# A helical minibinder against a RelE/StbE family toxin

The starting design is a 93-residue minibinder that lays its second and third helices against an mRNA interferase toxin of the RelE/StbE family, from a type II toxin-antitoxin system of an unclassified Acidobacteriota bacterium. All structures and binding effects here are computed estimates that only experiments could confirm.

Target sequence: MQVRWTSAAAEDLESIANYLFEKTPESAARLIREIYNVPSTLKSFPKRGRVGKKEGTRELLMPSLPYVIVYQVMGDTVDTVHIVRILHSSQDWPR

Starting binder sequence: PSLTKRIKEELLKEIKELEEEFPARAEEIIEEGDEEEALRYYYQMDSLVVVLDSLMKSPEITEEEKEEILKKMKRAEKALDYIYRKLREKERQ

Here is the predicted structure of the unmutated complex.
């Protein structure tokens, strides 16, 4: 099982990291690590995210942060997870 | 009981609830379109997945118990997947 990040998801994480360092510098590094590492838990349980509104996606909701990780499960044997976006839970996605 | 034993007991209780009670309620959740209740069970599973690595390394859990924990969590995943797919289908109607 592989977890791969799209460039869009990596850019989303970078933007979130910049925001967190500005707003909560004391905890930013910990929170960024949490966001970065939580997708690895999809390796064992790739279907635990809710079915996303965009066709072919799922959504992993973070309990401690207002972020949603949008991902796709790929391959005939469910052998790759693609992290597509990381959005603030107030964001209207997909529209 | 020790603090570690209490933590283990709470985690096993959560796993039991997730695996046994949530699937038993699945049809009610789907029929009512109860996304909030589905979200409650999602967060229960999420919290267990986060600590699963530590739980699997605990000396208080036998290899047989580890196998059963993983099996139960896979059943819970299947139930959540089913509920989410059915809720999505209901939204389209």
């Amino acid at each position: 099982m592989q977890v791969r990040w799209t460039s869009a998801a990596a850019e989303d994480l970078e933007s979130i990291a910049n925001y967190l360092f500005e707003k909560t510098p004391e905890s930013a590094a910990r929170l960024i690590r949490e966001i970065y590492n939580v997708p690895s838990t999809l390796k064992s349980f790739p279907k635990r995210g809710r079915v996303g509104k965009k066709e072919g996606t799922r959504e992993l909701l973070m309990p401690s942060l207002p972020y949603v990780i949008v991902y796709q499960v790929m391959g005939d044997t469910v052998d790759t997870v693609h992290i597509v976006r990381i959005l603030h839970s107030s964001q209207d996605w997909p529209r | 009981p020790s603090l570690t034993k209490r933590i283990k007991e709470e985690l096993l209780k959560e796993i039991k609830e997730l695996e046994e009670e949530f699937p038993a309620r699945a049809e009610e959740i789907i029929e009512e379109g109860d996304e909030e209740e589905a979200l409650r069970y999602y967060y229960q599973m999420d919290s267990l997945v986060v600590v699963l690595d530590s739980l699997m390394k605990s000396p208080e859990i036998t290899e047989e118990e580890k196998e059963e924990i993983l099996k139960k969590m896979k059943r819970a995943e299947k139930a959540l997947d089913y509920i989410y797919r059915k809720l999505r289908e209901k939204e389209r109607q």

The site centres on a basic target loop running from Phe45 to Lys53, together with a strand from Arg58 to Leu61. Binder Met45, Val49, Leu52 and Met73 gather around target Phe45, while binder Tyr42 and Tyr43 rest on target Leu61. Binder Asp46 and Asp81 form salt bridges with target Arg48 and Arg58, respectively, and binder Tyr84 and Arg88 meet the loop around target Val51.

Each design below is made from the best one so far, the incumbent, and compared with it.

## 1. D46F and L52W

The D46F, L52W variant is predicted to be a far weaker binder than the starting design, which remains the incumbent. Binder Asp46 ordinarily pairs with target Arg48, and binder Leu52 leans on target Phe45. The variant has no reliable placement, so its contacts are unknown. A lost charge pair and crowding by the new rings on helix 2 are both plausible causes.

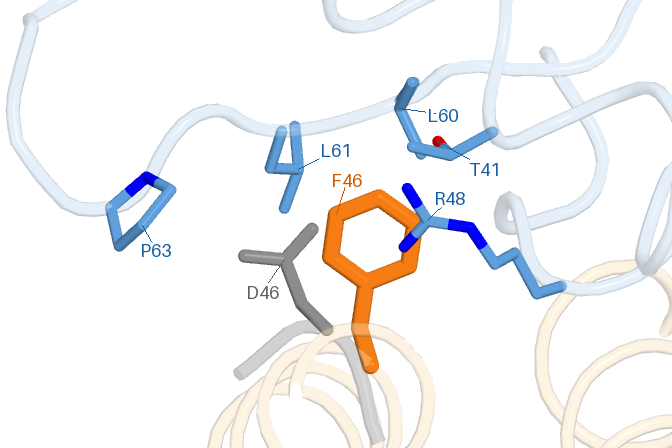
D46F is laid onto the earlier design's pose near target Arg48, Leu60 and Leu61, with the old side chain gray, the new one orange and target residues blue. Only one of the repeated predictions is pictured each time, with dashes for its possible hydrogen bonds; the text goes by what most predictions agree on, which may be fewer bonds.

## 2. L52A

The L52A variant is expected to bind the target far more avidly than the incumbent, and takes its place. Binder Ala52 still touches target Phe45, but the surrounding contacts shift. Binder Asp53 joins that ring as binder Met45 leaves it, binder Tyr42 moves from target Arg48 to Gly49 and Arg50, and binder Tyr43 leaves target Pro63. The smaller side chain may give the ring room to settle, letting helix 2 sit better along the loop.

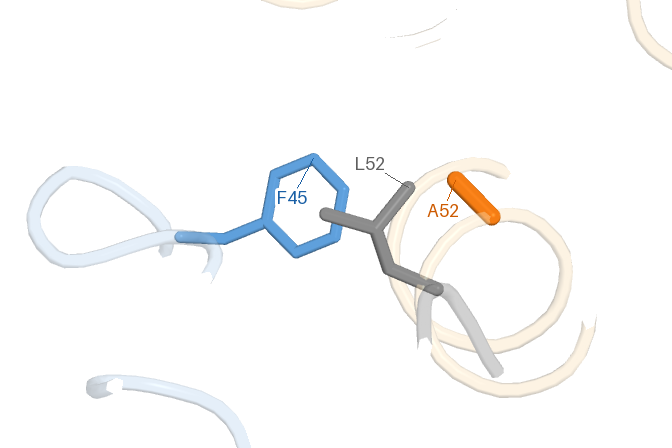
L52A is shown beside target Phe45, with the old binder laid onto the new pose.

## 3. K74D and K78D

Swapping in K74D and K78D is predicted to make the design a stronger binder, and both swaps are carried forward. In the incumbent, neither of these helix 3 lysines holds a lasting contact with the target, whereas each aspartate forms a salt bridge with target Lys47. Replacing positive charge with negative beside a basic loop probably explains the gain, though the share of each swap is unknown.

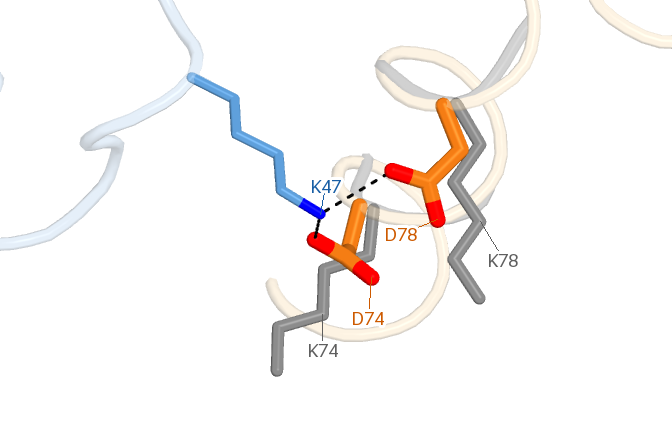
K74D and K78D are shown with target Lys47.

## 4. M56H and L70W

For the M56H, L70W variant, computed binding persists about unchanged, and the incumbent stays. Binder Met56 on helix 2 and Leu70 on helix 3 both lie against target Phe45. The tryptophan keeps that contact, while the histidine only grazes target Ser44. This edge of the cluster seems accommodating, although opposing effects could be cancelling.

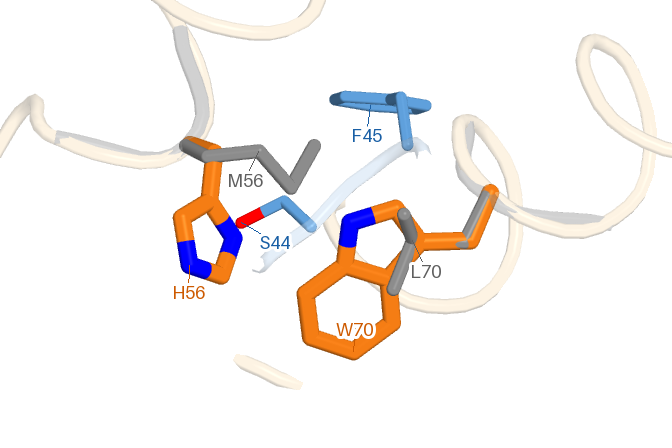
L70W and M56H are shown with target Ser44 and Phe45.

## 5. L70I and D81Y

The takeaway for L70I with D81Y is that predicted binding deteriorates sharply, so neither is kept. Binder Ile70 meets target Phe45 as the leucine does. Binder Tyr81 lies against target Val51 and Arg58, but its neutral ring cannot reproduce the aspartate's salt bridge to that arginine. The missing charge pair is the likelier cause, though the swaps are not separated.

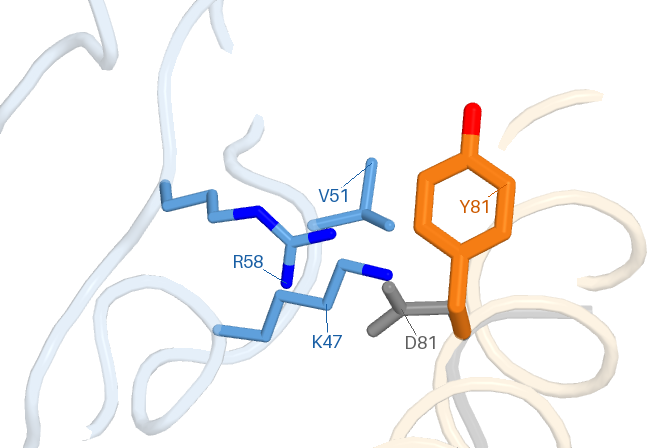
D81Y is shown with target Lys47, Val51 and Arg58.

## 6. L70H

The modelled binding verdict for L70H is steady, and the incumbent keeps its leucine. Binder His70 preserves the contact with target Phe45 and also reaches target Ser44, making a hydrogen bond to its backbone. The bond brings no evident benefit, perhaps because it only replaces bonds that both groups would otherwise make with water.

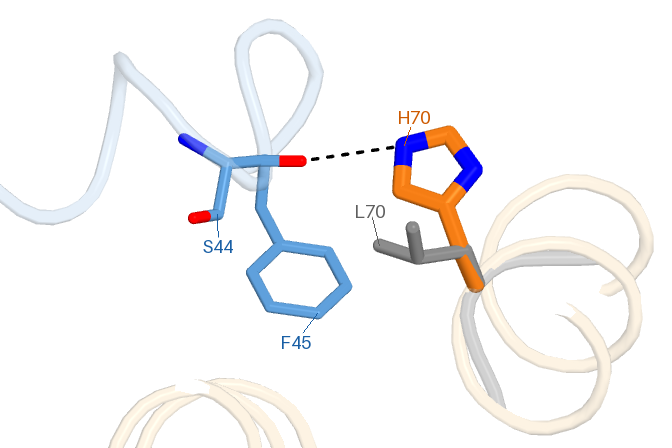
L70H is shown with target Ser44 and Phe45.

## 7. P1S

The P1S variant is essentially no different from the incumbent in predicted binding, and is set aside. Neither proline nor serine engages the target from the binder's amino terminus, which fits the lack of an effect.

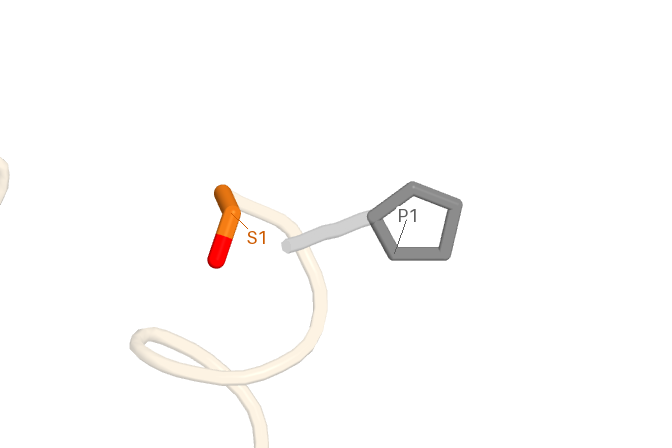
P1S is shown with the old binder laid onto the new pose and no target residue near enough to draw.

## 8. D81E and Y84R

The D81E, Y84R variant is expected to bind far less avidly than the incumbent, and is dropped. In the incumbent, binder Asp81 pairs with target Arg58, and binder Tyr84 covers target Arg50 and Val51. No dependable bound arrangement emerges for the variant, so any explanation is tentative. Glutamate keeps the charge but changes its reach, while arginine replaces an aromatic face with positive charge beside an already basic loop.

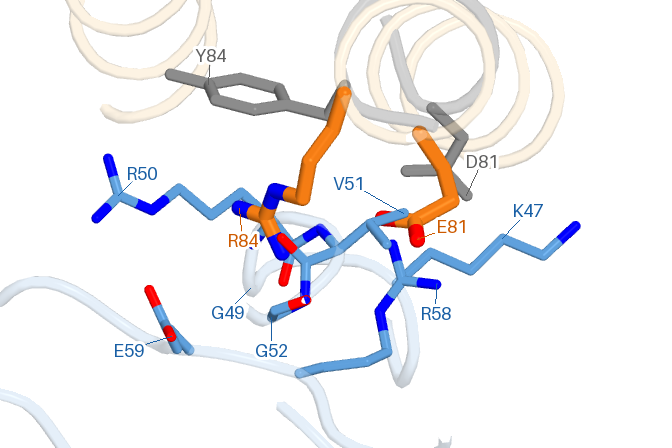
Y84R and D81E are laid onto the earlier design's pose near target Arg50, Val51 and Arg58.

## 9. Y43F and V49I

Swapping in Y43F and V49I is predicted to leave an about equally good binder, so the incumbent stands. On helix 2, binder Phe43 retains the contact with target Leu61 and adds target Pro63. Binder Ile49 touches target Phe45 and Arg48, just as the valine does. These conservative swaps appear to preserve the nonpolar packing, with no obvious need for the tyrosine's hydroxyl.

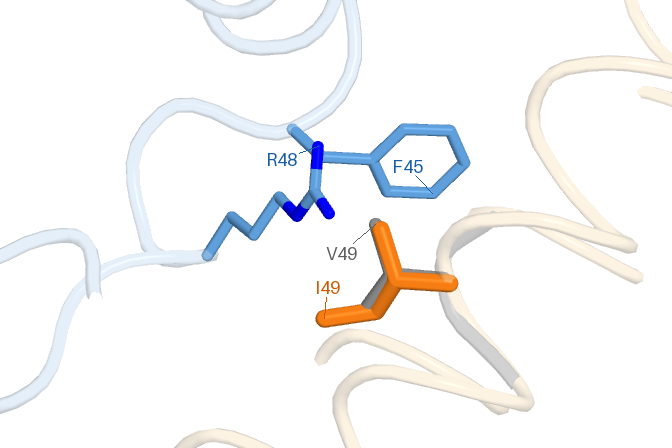
V49I is shown with target Phe45 and Arg48.

## 10. F22I and P23R

For the F22I, P23R variant, computed binding improves, and it becomes the incumbent. Both positions lie on binder helix 1 and have no persistent target contact before or after, so the contacts do not explain the gain. Proline lacks the backbone amide hydrogen used in helical bonding, and replacing it might steady the fold, but this is conjecture and neither swap is tested alone.

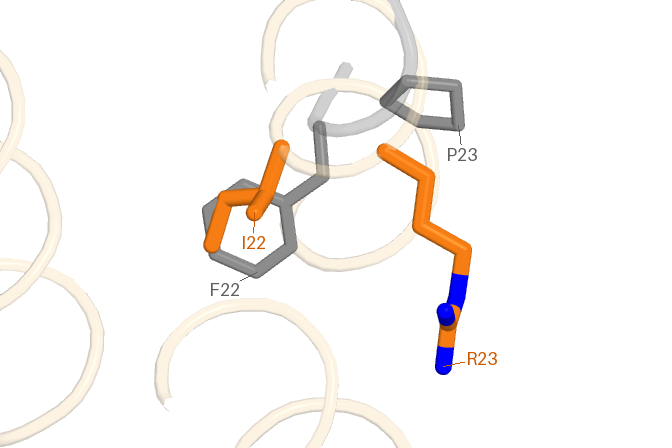
F22I and P23R are shown with no target residue near enough to draw.

## 11. L70V and M73I

The takeaway for L70V with M73I is that predicted binding holds steady, and the pair is not adopted. Both helix 3 positions stay against target Phe45, and binder Glu77 gains a hydrogen bond to the backbone of target Arg48. This side of the ring seems to accept several shapes of nonpolar partner.

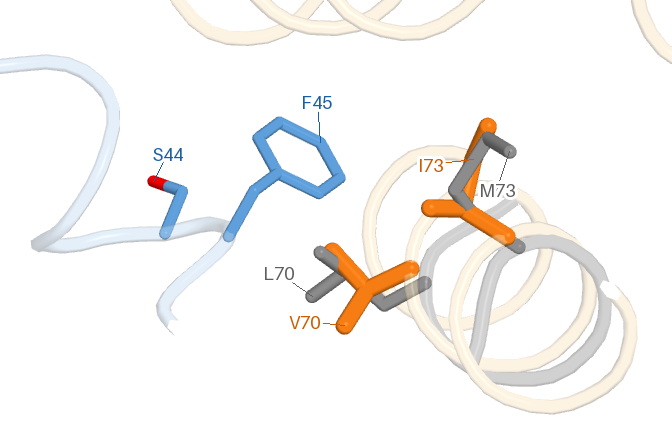
L70V and M73I are shown with target Ser44 and Phe45.

## 12. D74T and Y84S

The modelled binding verdict for D74T with Y84S is much worse, and the incumbent stays. Binder Thr74 gives up the salt bridge to target Lys47. Binder Ser84 touches target Val51 and hydrogen bonds to its backbone, but lacks the tyrosine's contact with target Arg50.

The changes spread to helix 2, where binder Tyr42 loses both its packing and its hydrogen bond with target Leu61, and binder Asp53 leaves target Phe45. New contacts from binder Leu39, Tyr43 and Glu77 to target Leu61, Pro63 and Phe45, respectively, apparently fail to compensate. The ring at binder position 84 may help seat the whole interface, though either swap could contribute.

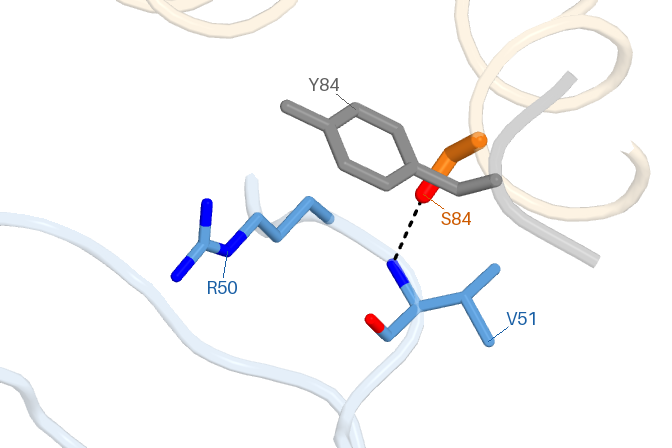
Y84S is shown with target Arg50 and Val51.

## 13. R88W

The R88W variant is predicted to be much the same as the incumbent in binding, and is not kept. Binder Arg88 hydrogen bonds to the backbone of target Val51 and Gly52 and pairs with target Glu59, but also sits near the like charge of target Arg50. Tryptophan keeps the bond to target Val51 and lies against that residue and target Lys53, while binder Tyr84 slips off the valine. Relief from repulsion may offset the lost polar contacts.

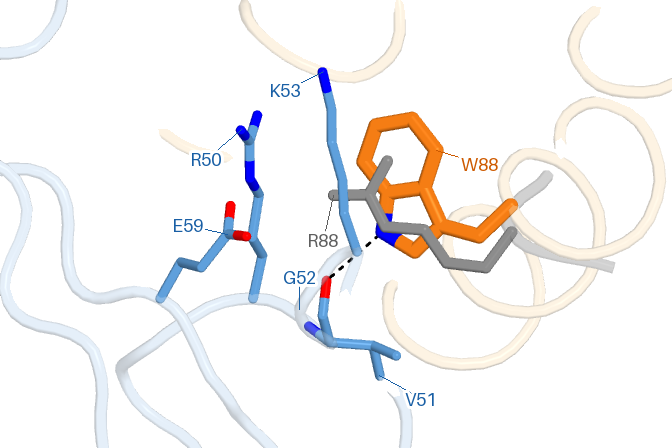
R88W is shown with target Arg50, Val51, Gly52, Lys53 and Glu59.

## 14. T4V and E77T

The T4V, E77T variant is expected to bind about as well as the incumbent, which stays. Binder position 4, on helix 1, makes no sustained target contact in either form. Binder Glu77 rests against target Lys47 without a salt bridge, and the shorter threonine only brushes it. With binder Asp74 and Asp78 already pairing with that lysine, the glutamate may be dispensable.

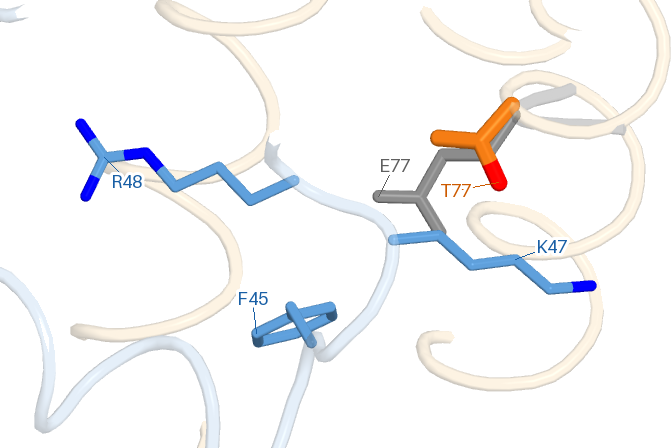
E77T is shown with target Phe45, Lys47 and Arg48.

## 15. Y42N

Swapping in Y42N is predicted to leave a far weaker binder, so the tyrosine is retained. Binder Tyr42 spans the target's loop and strand, lying against Gly49, Arg50 and Leu61 and hydrogen bonding to the leucine's backbone. Asparagine makes only glancing contact with target Arg48, Arg50 and Leu61. This lone swap ties the loss to one position: the short amide presumably has neither the reach nor the broad face that the site needs.

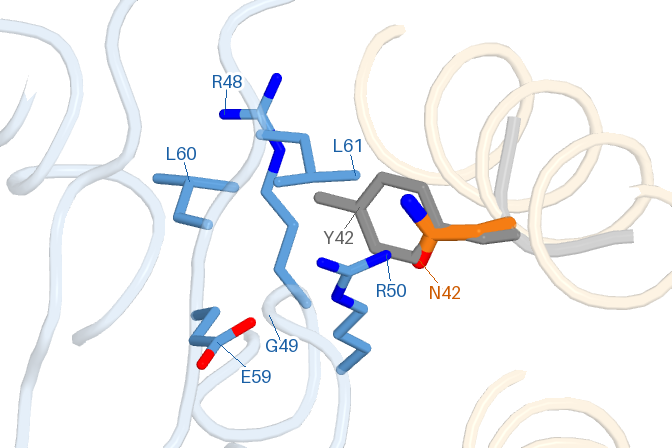
Y42N is shown with target Arg48, Gly49, Arg50 and Leu61.

## 16. A52M and D81P

For the A52M, D81P variant, computed binding deteriorates greatly, and both swaps are discarded. Binder Ala52 normally touches target Phe45, and binder Asp81 meets target Val51 and Arg58, but the variant's position is too uncertain to assign contacts. Methionine restores bulk where alanine outperforms leucine, while proline removes a charge and may bend helix 3. Either could account for the result.

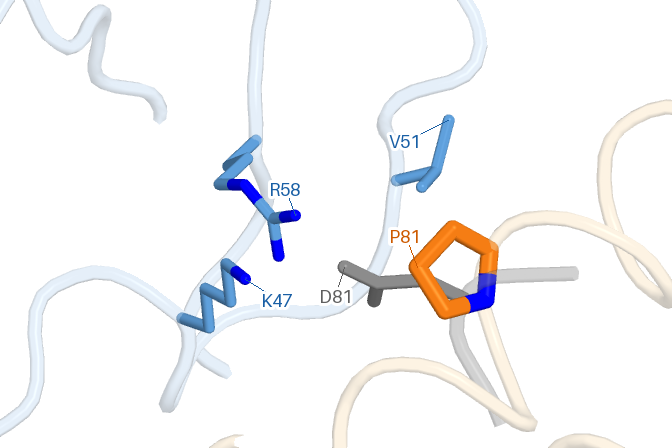
D81P is laid onto the earlier design's pose near target Lys47, Val51 and Arg58.

## 17. D74F and E77T

The takeaway for D74F with E77T is that predicted binding holds level, leaving the incumbent in place. Binder Phe74 trades the salt bridge to target Lys47 for contact with target Phe45, and binder Thr77 again just skims the lysine. Aromatic packing may repay the lost charge pair, or binder Asp78 may be partner enough for the lysine.

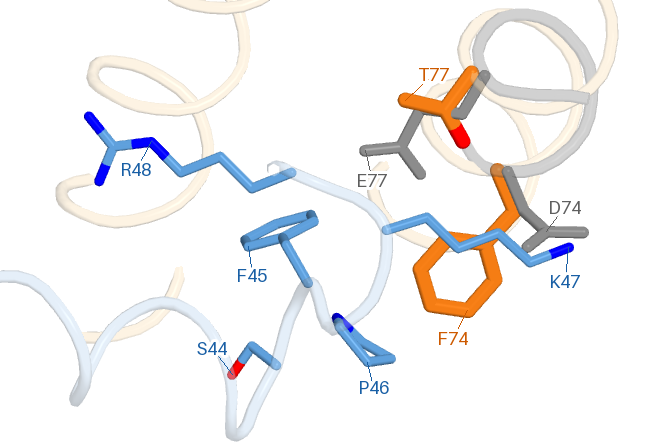
D74F and E77T are shown with the target stretch from Ser44 to Arg48.

## 18. D74F and E77L

The modelled binding verdict for D74F with E77L is steady, and the incumbent stands. Binder Phe74 again leaves target Lys47 for Phe45, binder Leu77 lies along the lysine as the glutamate does, and binder Asp81 loses touch with target Val51. Leucine makes fuller contact than threonine with no clear reward, suggesting that packing at binder position 77 matters little.

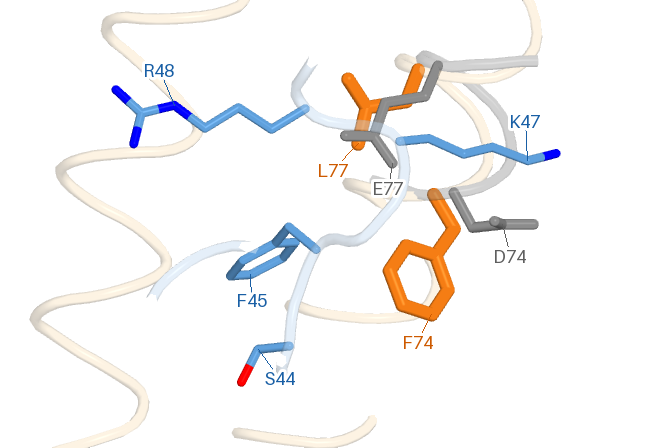
E77L and D74F are shown with target Ser44, Phe45, Lys47 and Arg48.

## The best design and what the target asks of a binder

The best of the series is design 10, which carries F22I, P23R, L52A, K74D and K78D. It has a confidently modelled interface and is predicted to bind far better than the start.

Final binder sequence: PSLTKRIKEELLKEIKELEEEIRARAEEIIEEGDEEEALRYYYQMDSLVVVADSLMKSPEITEEEKEEILKKMDRAEDALDYIYRKLREKERQ

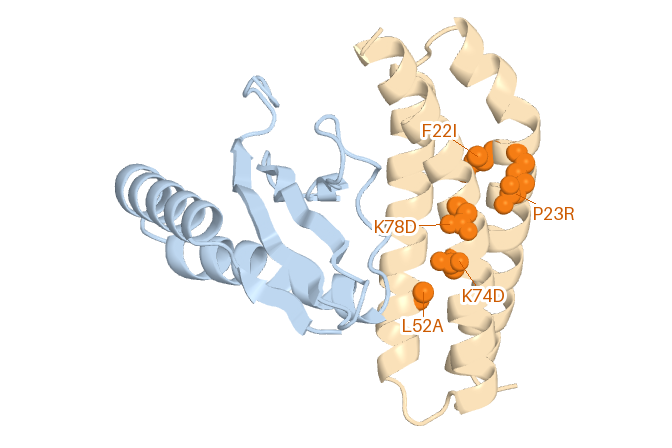
The whole final complex is shown with the target pale blue, the binder pale orange and the side chains that differ from the start as orange spheres.

The clearest preferences come from single swaps. The predictions favor tyrosine at binder position 42, reaching from the target loop to the backbone of target Leu61, and a small alanine at binder position 52, beside target Phe45. Binder positions 49, 56, 70 and 73 complete a largely nonpolar surround for that ring and allow more variation.

The predictions also favor acidic partners for the target's basic side chains: binder Asp46 for target Arg48, binder Asp81 for target Arg58, and aspartate at binder positions 74 and 78 for target Lys47, although phenylalanine can serve at 74. An aromatic ring at binder position 84 appears to suit target Arg50 and Val51. These preferences rest on paired swaps and are less certain, as is the source of the benefit from binder Ile22 and Arg23. Binder positions 43, 77 and 88 tolerate the alternatives tried.

On the same computed evidence, a binder should avoid bulk at position 52, a short polar residue at 42, lysines at both 74 and 78, loss of the ring at 84, and replacement of the aspartates at 46 and 81.